User: What surface does this minibinder cover on its target, a bacterial pyridoxamine 5'-phosphate oxidase N-terminal domain-containing protein?

Target: MKVHDYHDGNLELQERFQTKALADRLSQRVTETVDENQKKFIESANMFFLATCDHRGLPTCSYKGGDPGFVRVVSDRVIAFPSYDGNGKYQSMGNLLKNPNVGILFVDFEGQERLRLQGTASITEDDELLEEYPEAQFIVRVELTEVYKNCPRYVHKYQFVEASAFVPRAGQETPEPEWKKSGELRDLVAKKTRD

Starting binder: GETREEEEKRILRSVHLRLTYQLVRRAQRAFVRAAKAAGLSGTPEGAALFRVFQKPAVRRVRRIVKPVIAALERLFRRLR

Computed backbone of the complex, before any changes:
């Protein structure tokens, strides 16, 4: 059982709205590890939101999508996921090189469930998991410090329609997005994508 | 700021990641072209064959890249 460490901003609002007893009870549900049900939830996910901060603490949030299983629970304290080619800015991945702290949100819109993770991320130059992810540039590993579910009260129910055609898949050529093939930015894209 | 040694390690990390990616991507593209020519693209047989190819291909690239990075690190030390 983990004791959540509330700072004075948390405590001020808990006092103002008389929620401290509830907040203390809920903090007891926060763990540092994933259990078997949470592992199944994570490894069945086709997306998550990744929150990172730069060296100044300025945040950004990005969507990470893939086929179910693209996020691997390596141990009860470590998850891993691939980083694929994107728009070339590397805002989230570049942040990790300067500030390893991450927040992760998995959402199951059909089942109306969500799981929150926090931890520290790292990138290793010769990560063995690279062999399992076609077209990944590198692997991100996250050592977990907080794992918990939240109430799904405001999670809208959506229906999954189809996966993105751009997800890299075994033995298939991955389509190139239109903005890399035409328009004003084409000539700035790396030469390999044009050959 | 960053010391000279810290800058060199950052450069070596960047080279390591980029070189590995470029070589793995070239190997994968060569496989995909061959599979397409053989009519296996998008088939379960092609996907299964790719999985047999993928692991040893990545492992071979890693074995090629590591000595190159070590050589570059040695060169940096001689130039300091």
């Amino acid at each position: 059982m983990k004791v959540h460490d509330y700072h004075d901003g948390n405590l001020e609002l808990q006092e103002r709205f008389q929620t401290k007893a509830l907040a203390d009870r809920l903090s007891q549900r926060v763990t540092e590890t994933v259990d078997e049900n949470q592992k199944k939830f994570i490894e069945s996910a086709n997306m998550f939101f990744l929150a990172t901060c730069d060296h100044r603490g300025l945040p950004t949030c990005s969507y990470k999508g893939g086929d179910p299983g693209f996020v691997r629970v390596v141990s009860d304290r470590v998850i891993a996921f691939p980083s694929y080619d994107g728009n070339g800015k590397y805002q989230s991945m570049g942040n990790l090189l300067k500030n390893p702290n991450v927040g992760i949100l998995f959402v199951d819109f059909e089942g109306q469930e969500r799981l929150r993770l926090q931890g520290t991320a790292s990138i290793t130059e010769d990560d063995e998991l690279l062999e399992e992810y076609p077209e990944a540039q590198f692997i991100v590993r996250v050592e977990l410090t907080e794992v918990y579910k939240n109430c799904p009260r405001y999670v809208h129910k959506y229906q999954f329609v189809e996966a993105s055609a751009f997800v890299p898949r075994a033995g298939q050529e991955t389509p190139e997005p239109e903005w890399k093939k035409s328009g004003e930015l084409r000539d700035l894209v790396a030469k390999k994508t044009r050959d | 700021g960053e010391t000279r040694e810290e800058e060199e390690k950052r450069i070596l990390r960047s080279v390591h990641l980029r070189l590995t990616y470029q070589l793995v991507r070239r190997a994968q593209r060569a496989f995909v072209r061959a599979a397409k020519a053989a009519g296996l693209s998008g088939t379960p047989e092609g996907a299964a064959l790719f999985r047999v190819f993928q692991k040893p291909a990545v492992r071979r690239v890693r074995r090629i890249v590591k000595p190159v990075i070590a050589a570059l690190e040695r060169l940096f030390r001689r130039l300091r």

Reply: Its two helices cover a largely acidic stretch of the target, from I123 to Q137, and a loop from A170 to E173. All structures and binding effects here are computed estimates, with no experimental test behind them. Each mutant is compared with the reference, the best design so far, and its mutations carry forward only if it becomes the new reference.

User: What happens with K9->E/L17->M/Q22->R/V32->Y in the binder?

Reply: In the first helix, L17 rests on target I123 and E125, and V32 on target Q172 and E173; K9 and Q22 lack steady partners. Predicted affinity falls sharply. No reliable bound arrangement emerges, so crowding by the larger tyrosine is only a guess.

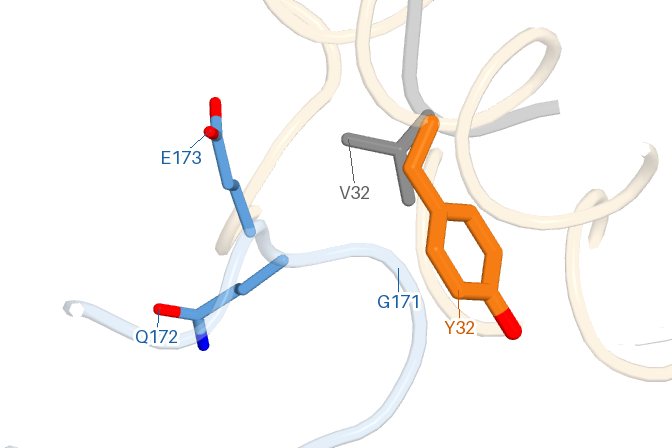
V32->Y overlaid on the reference pose near target G171, Q172 and E173, with the old side chain gray, the new one orange and target residues blue. Only one of the repeated predictions is pictured each time, with dashes for its possible hydrogen bonds; the text goes by what most predictions agree on, which may be fewer bonds.

User: And Q22->D/R25->L/R26->H/F31->E?

Reply: R25 forms a salt bridge with target E135, F31 grazes target G171, and the other two make no lasting contact. This is a far poorer predicted binder, with no dependable placement. Removing arginines while adding acids plausibly suits an acidic surface badly.

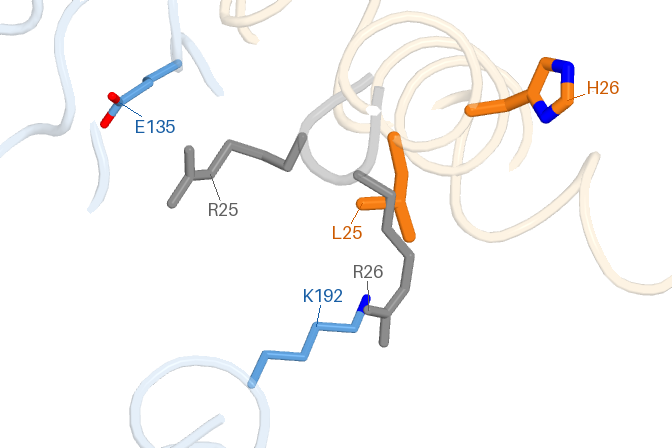
R25->L/R26->H on the reference pose, with target E135 and K192.

User: How does R25->N/R26->E/V32->R/V58->H fare?

Reply: Besides R25, R26 and V32, this changes V58, which sits in the second helix against target L130 and E131. The predicted loss is large, and the binding mode is unresolved. Losing a salt bridge and two compact nonpolar contacts could all contribute.

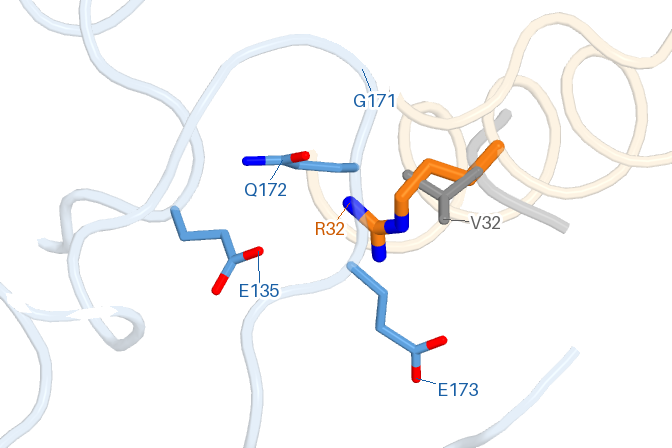
V32->R with target E135, Q172 and E173.

User: What about R13->H/L17->N/Q22->E/V32->I?

Reply: R13, in the first helix, hydrogen-bonds to the backbone of target I123 and pairs with E125. L17 touches both, V32 meets the target loop, and Q22 is free. The mutant scores far below the reference and cannot be placed reliably. Weakening the neighboring R13 and L17 contacts may loosen that end of the helix.

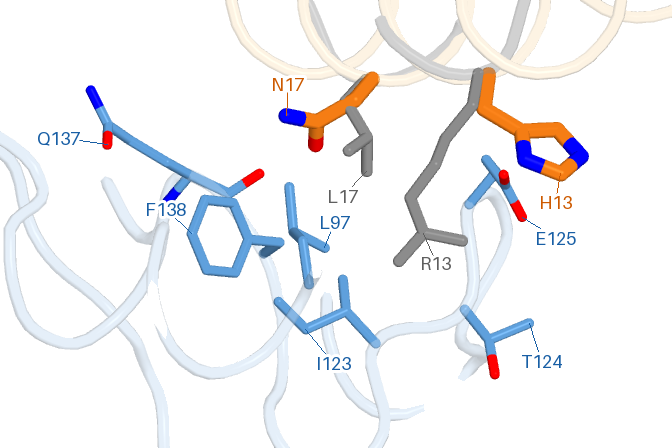
R13->H/L17->N on the reference pose, near target I123, E125 and F138.

User: And R13->V/Q54->L/K55->H/V58->N?

Reply: R13 holds target E125, K55 and V58 lie against target E131, and Q54 skims target L130, E131, Y133 and P134. The set is predicted to be strongly deleterious. Its pose is uncertain, but both helices lose a positive charge beside a target acid, which may be the cost.

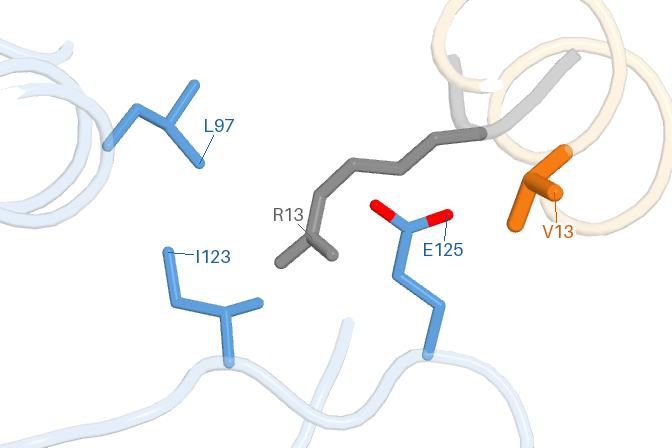
R13->V with target L97, I123 and E125.

User: What does V32->L do alone?

Reply: The valine nestles against target Q172 and E173. Predicted affinity falls steeply, and no convincing complex forms. Leucine is also nonpolar but reaches farther, so shape probably matters beside this loop.

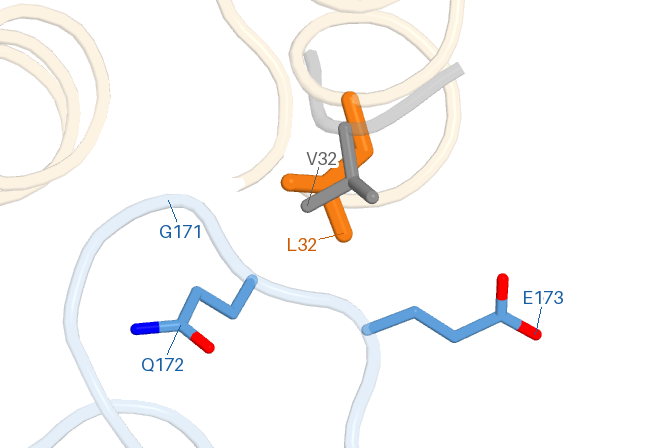
V32->L on the reference pose, beside target G171, Q172 and E173.

User: How about L17->Y/Y21->Q/R29->Y/F50->V?

Reply: L17 meets target I123 and E125, Y21 covers target A136 and Q137, and R29 brushes target K192. From the second helix, F50 spans target P134, A170 and G171. The result is a large predicted loss, without a trustworthy pose. Valine may be too short to bridge the two target segments, though its effect is not isolated.

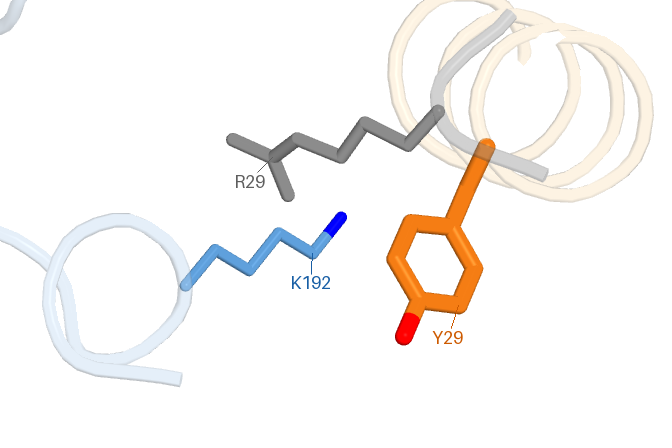
R29->Y on the reference pose, with target K192.

User: And L17->M/S41->A/Q54->H/K66->R?

Reply: L17 lies on target I123 and E125, while S41, in the binder's connecting loop, grazes target G171. Q54 lightly meets the region around target E131, and K66 pairs with target D126. Predicted affinity rises, and this mutant becomes the reference with all four mutations.

M17 now touches target E125 and F138, and H54 settles against target E131; A41 and R66 keep the light touch and the salt bridge. Elsewhere, binder H16 reaches target D126 and binder A47 reaches target A170, while R13 releases target I123. Binder Q28 shifts its hydrogen bond from the backbone of target E135 to its side chain. Flexible methionine against an aromatic ring may help, but L17->M also appears in a much poorer predicted binder, so the credit belongs to the set.

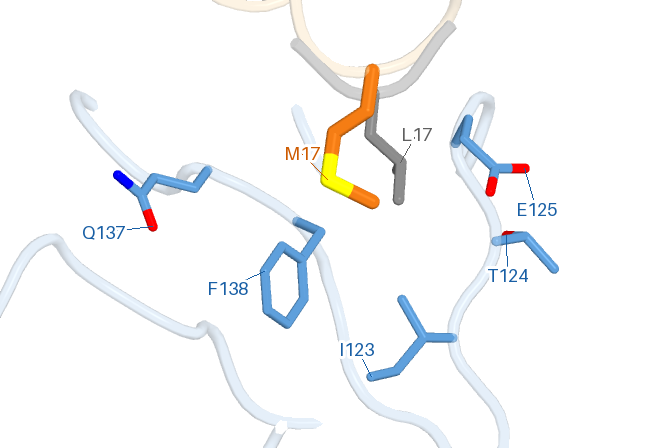
L17->M with target I123, E125 and F138.

User: What follows from R25->E/G42->S/F50->Y/R51->V?

Reply: R25 pairs with target E135, G42 skims target G171 and Q172, and F50 and R51 share target A170. The mutant scores below the reference. Y50 keeps the phenylalanine's contacts and S42 meets target Q172, but E25 and V51 have no steady partners. Repulsion between binder E25 and target E135 is one likely factor.

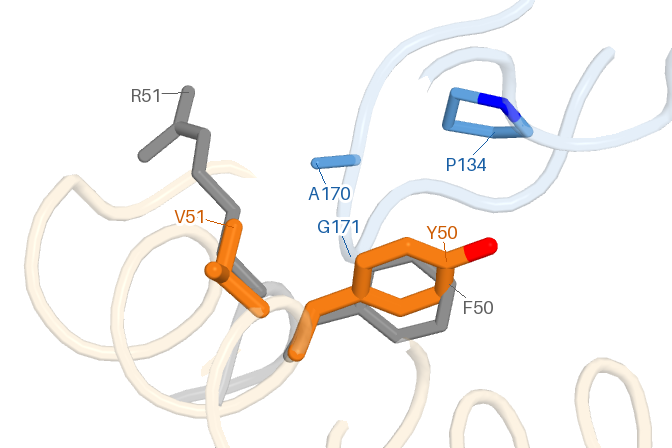
F50->Y/R51->V with target P134, A170 and G171.

User: And R13->E/Q28->P/F50->Y/V58->I?

Reply: R13 touches target E125, Q28 hydrogen-bonds to target E135, and F50 and V58 cover target P134 and L130, respectively. Predicted affinity falls a long way, leaving the pose undetermined. Proline can disrupt the first helix, and the new glutamate may repel target E125.

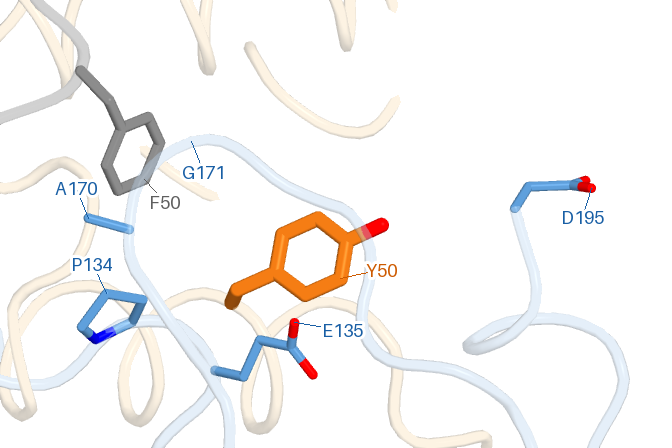
F50->Y on the reference pose, near target P134, A170 and G171.

User: What about R66->M by itself?

Reply: R66, in the second helix, makes a salt bridge with target D126. The mutation is predicted to be deleterious. Methionine only brushes that aspartate, and binder Q28 loses its hydrogen bond, although R13 and R33 gain contacts. A long side chain without the charge appears insufficient here.

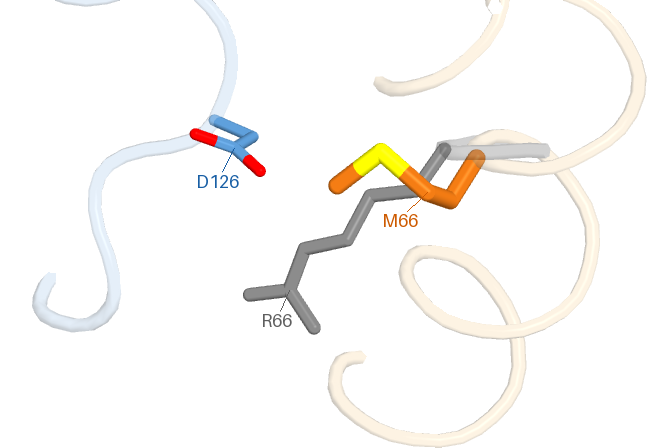
R66->M with target D126.

User: And Q28->E by itself?

Reply: Q28, in the first helix, hydrogen-bonds to target E135. The mutation gives a predicted gain and joins the reference. E28 rests on target P134 and hydrogen-bonds to the backbone of E135. Binder K36 now lies against target E173, and H54 bonds to the backbone of target E131, while R25 loses its salt bridge and R62 some contact with target D126. An acid is surprising on this surface, but a carboxylate accepts backbone hydrogen bonds well, which may seat the helix better.

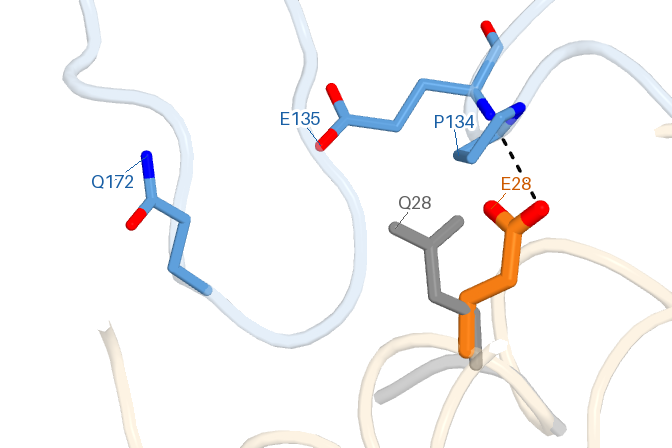
Q28->E with target P134, E135 and Q172.

User: What does K55->H do?

Reply: K55 lies along target E131 and, in this reference, forms a salt bridge with E132. The mutant is a much poorer predicted binder, with no credible docking arrangement. Histidine is shorter and mostly uncharged, so it probably cannot replace lysine beside these acids.

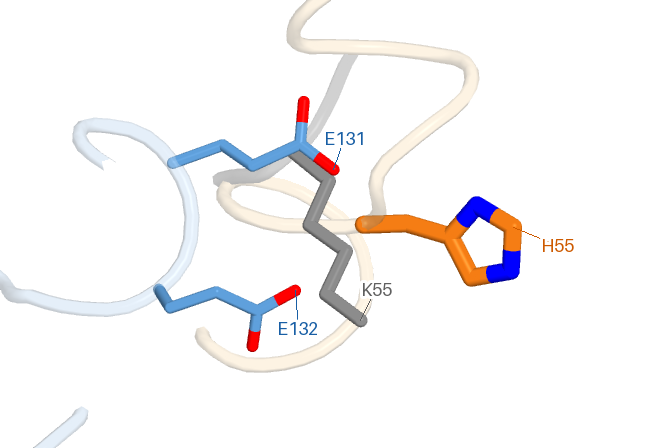
K55->H on the reference pose, with target E131 and E132.

User: How does R25->E/V32->L/F50->Y/R59->Y compare?

Reply: R25 touches target E135, V32 and F50 meet the target loop, and R59 pairs with target E131. It scores far below the reference. E25 merely grazes target K192 and T193, L32 shifts to target G171 and Q172, Y50 retains its contacts, and Y59 disengages. Lost positive charge may add to the penalty V32->L shows alone.

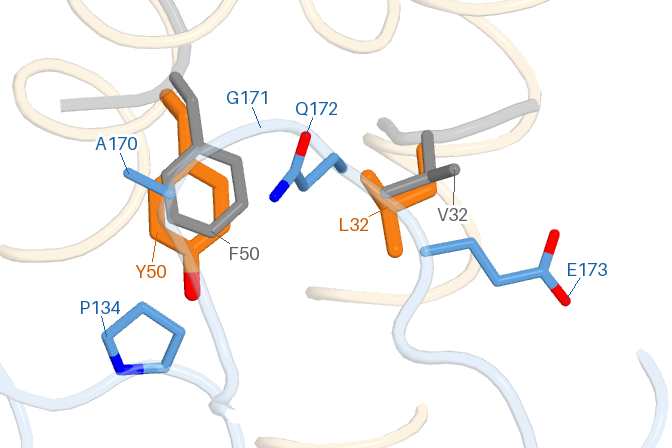
F50->Y/V32->L with target P134 and A170 through E173.

User: And H16->R/R18->N/Y21->R/K55->R?

Reply: H16 contacts target E125 and D126, Y21 target A136 and Q137, and K55 target E131 and E132; R18 has no regular partner. A large predicted loss follows. R16 and R55 preserve their contacts, but R21 loses target A136. Binder A47 also leaves target A170, and R62 loses its salt bridge to target D126. Extra positive charge apparently cannot make up for a poorer fit.

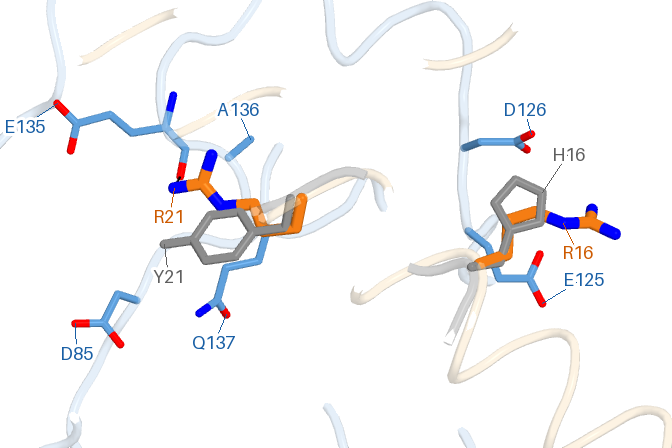
Y21->R/H16->R with target E125, D126, A136 and Q137.

User: What about M17->L/E28->Q/R60->I/R77->E?

Reply: M17 touches target E125 and F138, and E28 target P134 and E135; neither arginine steadily engages the target. Predicted affinity falls markedly. L17 lacks the F138 contact and R25 leaves target E135, yet Q28 is well connected to target P134 and E135. The contacts explain this only partly; reduced positive charge may also matter.

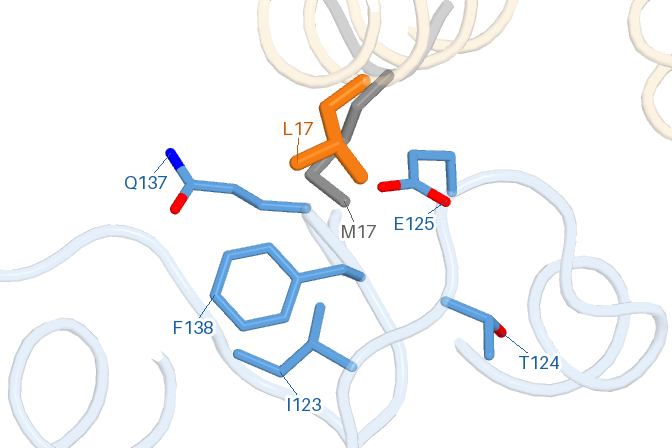
M17->L with target I123, E125 and F138.

User: And Y21->H/R25->Y/A47->E/R59->Y?

Reply: Y21 covers target A136 and Q137, while R25, A47 and R59 meet target E135, A170 and E131, respectively. This is a poorer predicted binder. H21 keeps only target Q137, Y25 lies on target E135 and K192, E47 scarcely reaches target A170, and Y59 has no steady partner. Salt bridges from binder positions 55, 59 and 62 disappear, probably outweighing new bonds from R13 and H16.

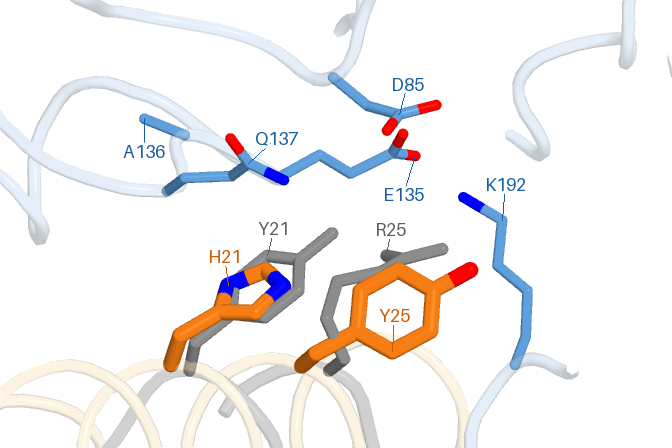
Y21->H/R25->Y with target E135, A136, Q137 and K192.

User: What happens with V32->S/G46->N/F50->L/R62->K?

Reply: V32 and F50 press on the target loop, where G46 brushes G171. R62 grips target D126 through both backbone and side chain, and touches target E128. The combination is predicted to be highly deleterious, with no well-defined pose. Smaller side chains may cover the loop poorly, and lysine may not reproduce arginine's bonding.

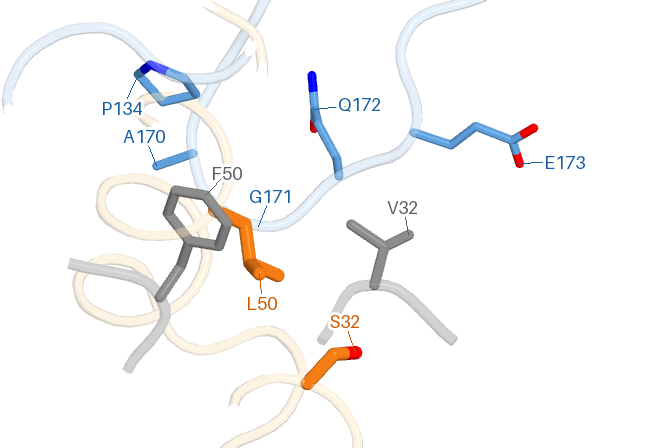
F50->L/V32->S on the reference pose, with target P134 and A170 through E173.

User: Which design comes out best overall?

Reply: The one carrying L17->M/Q28->E/S41->A/Q54->H/K66->R. It is a far better predicted binder than the start, with a confidently modeled interface.

Final binder: GETREEEEKRILRSVHMRLTYQLVRRAERAFVRAAKAAGLAGTPEGAALFRVFHKPAVRRVRRIVRPVIAALERLFRRLR

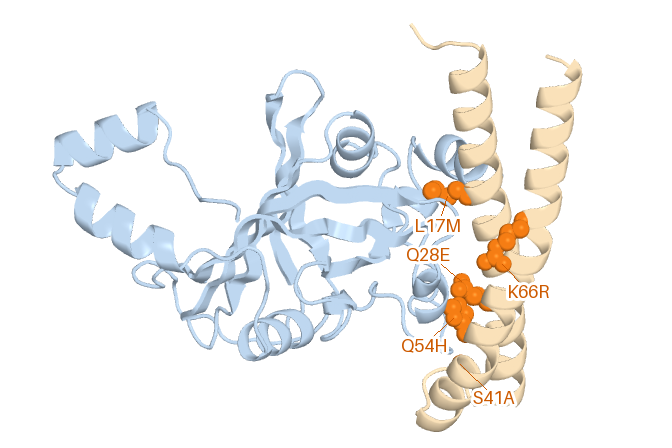
The final complex, with the target pale blue, the binder pale orange and side chains that differ from the start as orange spheres.

User: What does this target want from a binder?

Reply: The predictions favor long, positive side chains along the second helix: K55 and R59 at target E132 and E131, and R62 and R66 at target D126. Single mutations support this at positions 55 and 66. They also favor compact V32 against target Q172 and E173, and E28 at the backbone of target E135.

Evidence from combined mutations is less direct, but points to M17 by target F138, aromatic Y21 over target A136 and Q137, H54 by target E131, and an aromatic ring at position 50 across target P134, A170 and G171. The predictions argue against removing the second helix's interface charges, enlarging V32, putting proline in the first helix, or placing acids at binder positions 13 and 25, where they face the target's own carboxylates.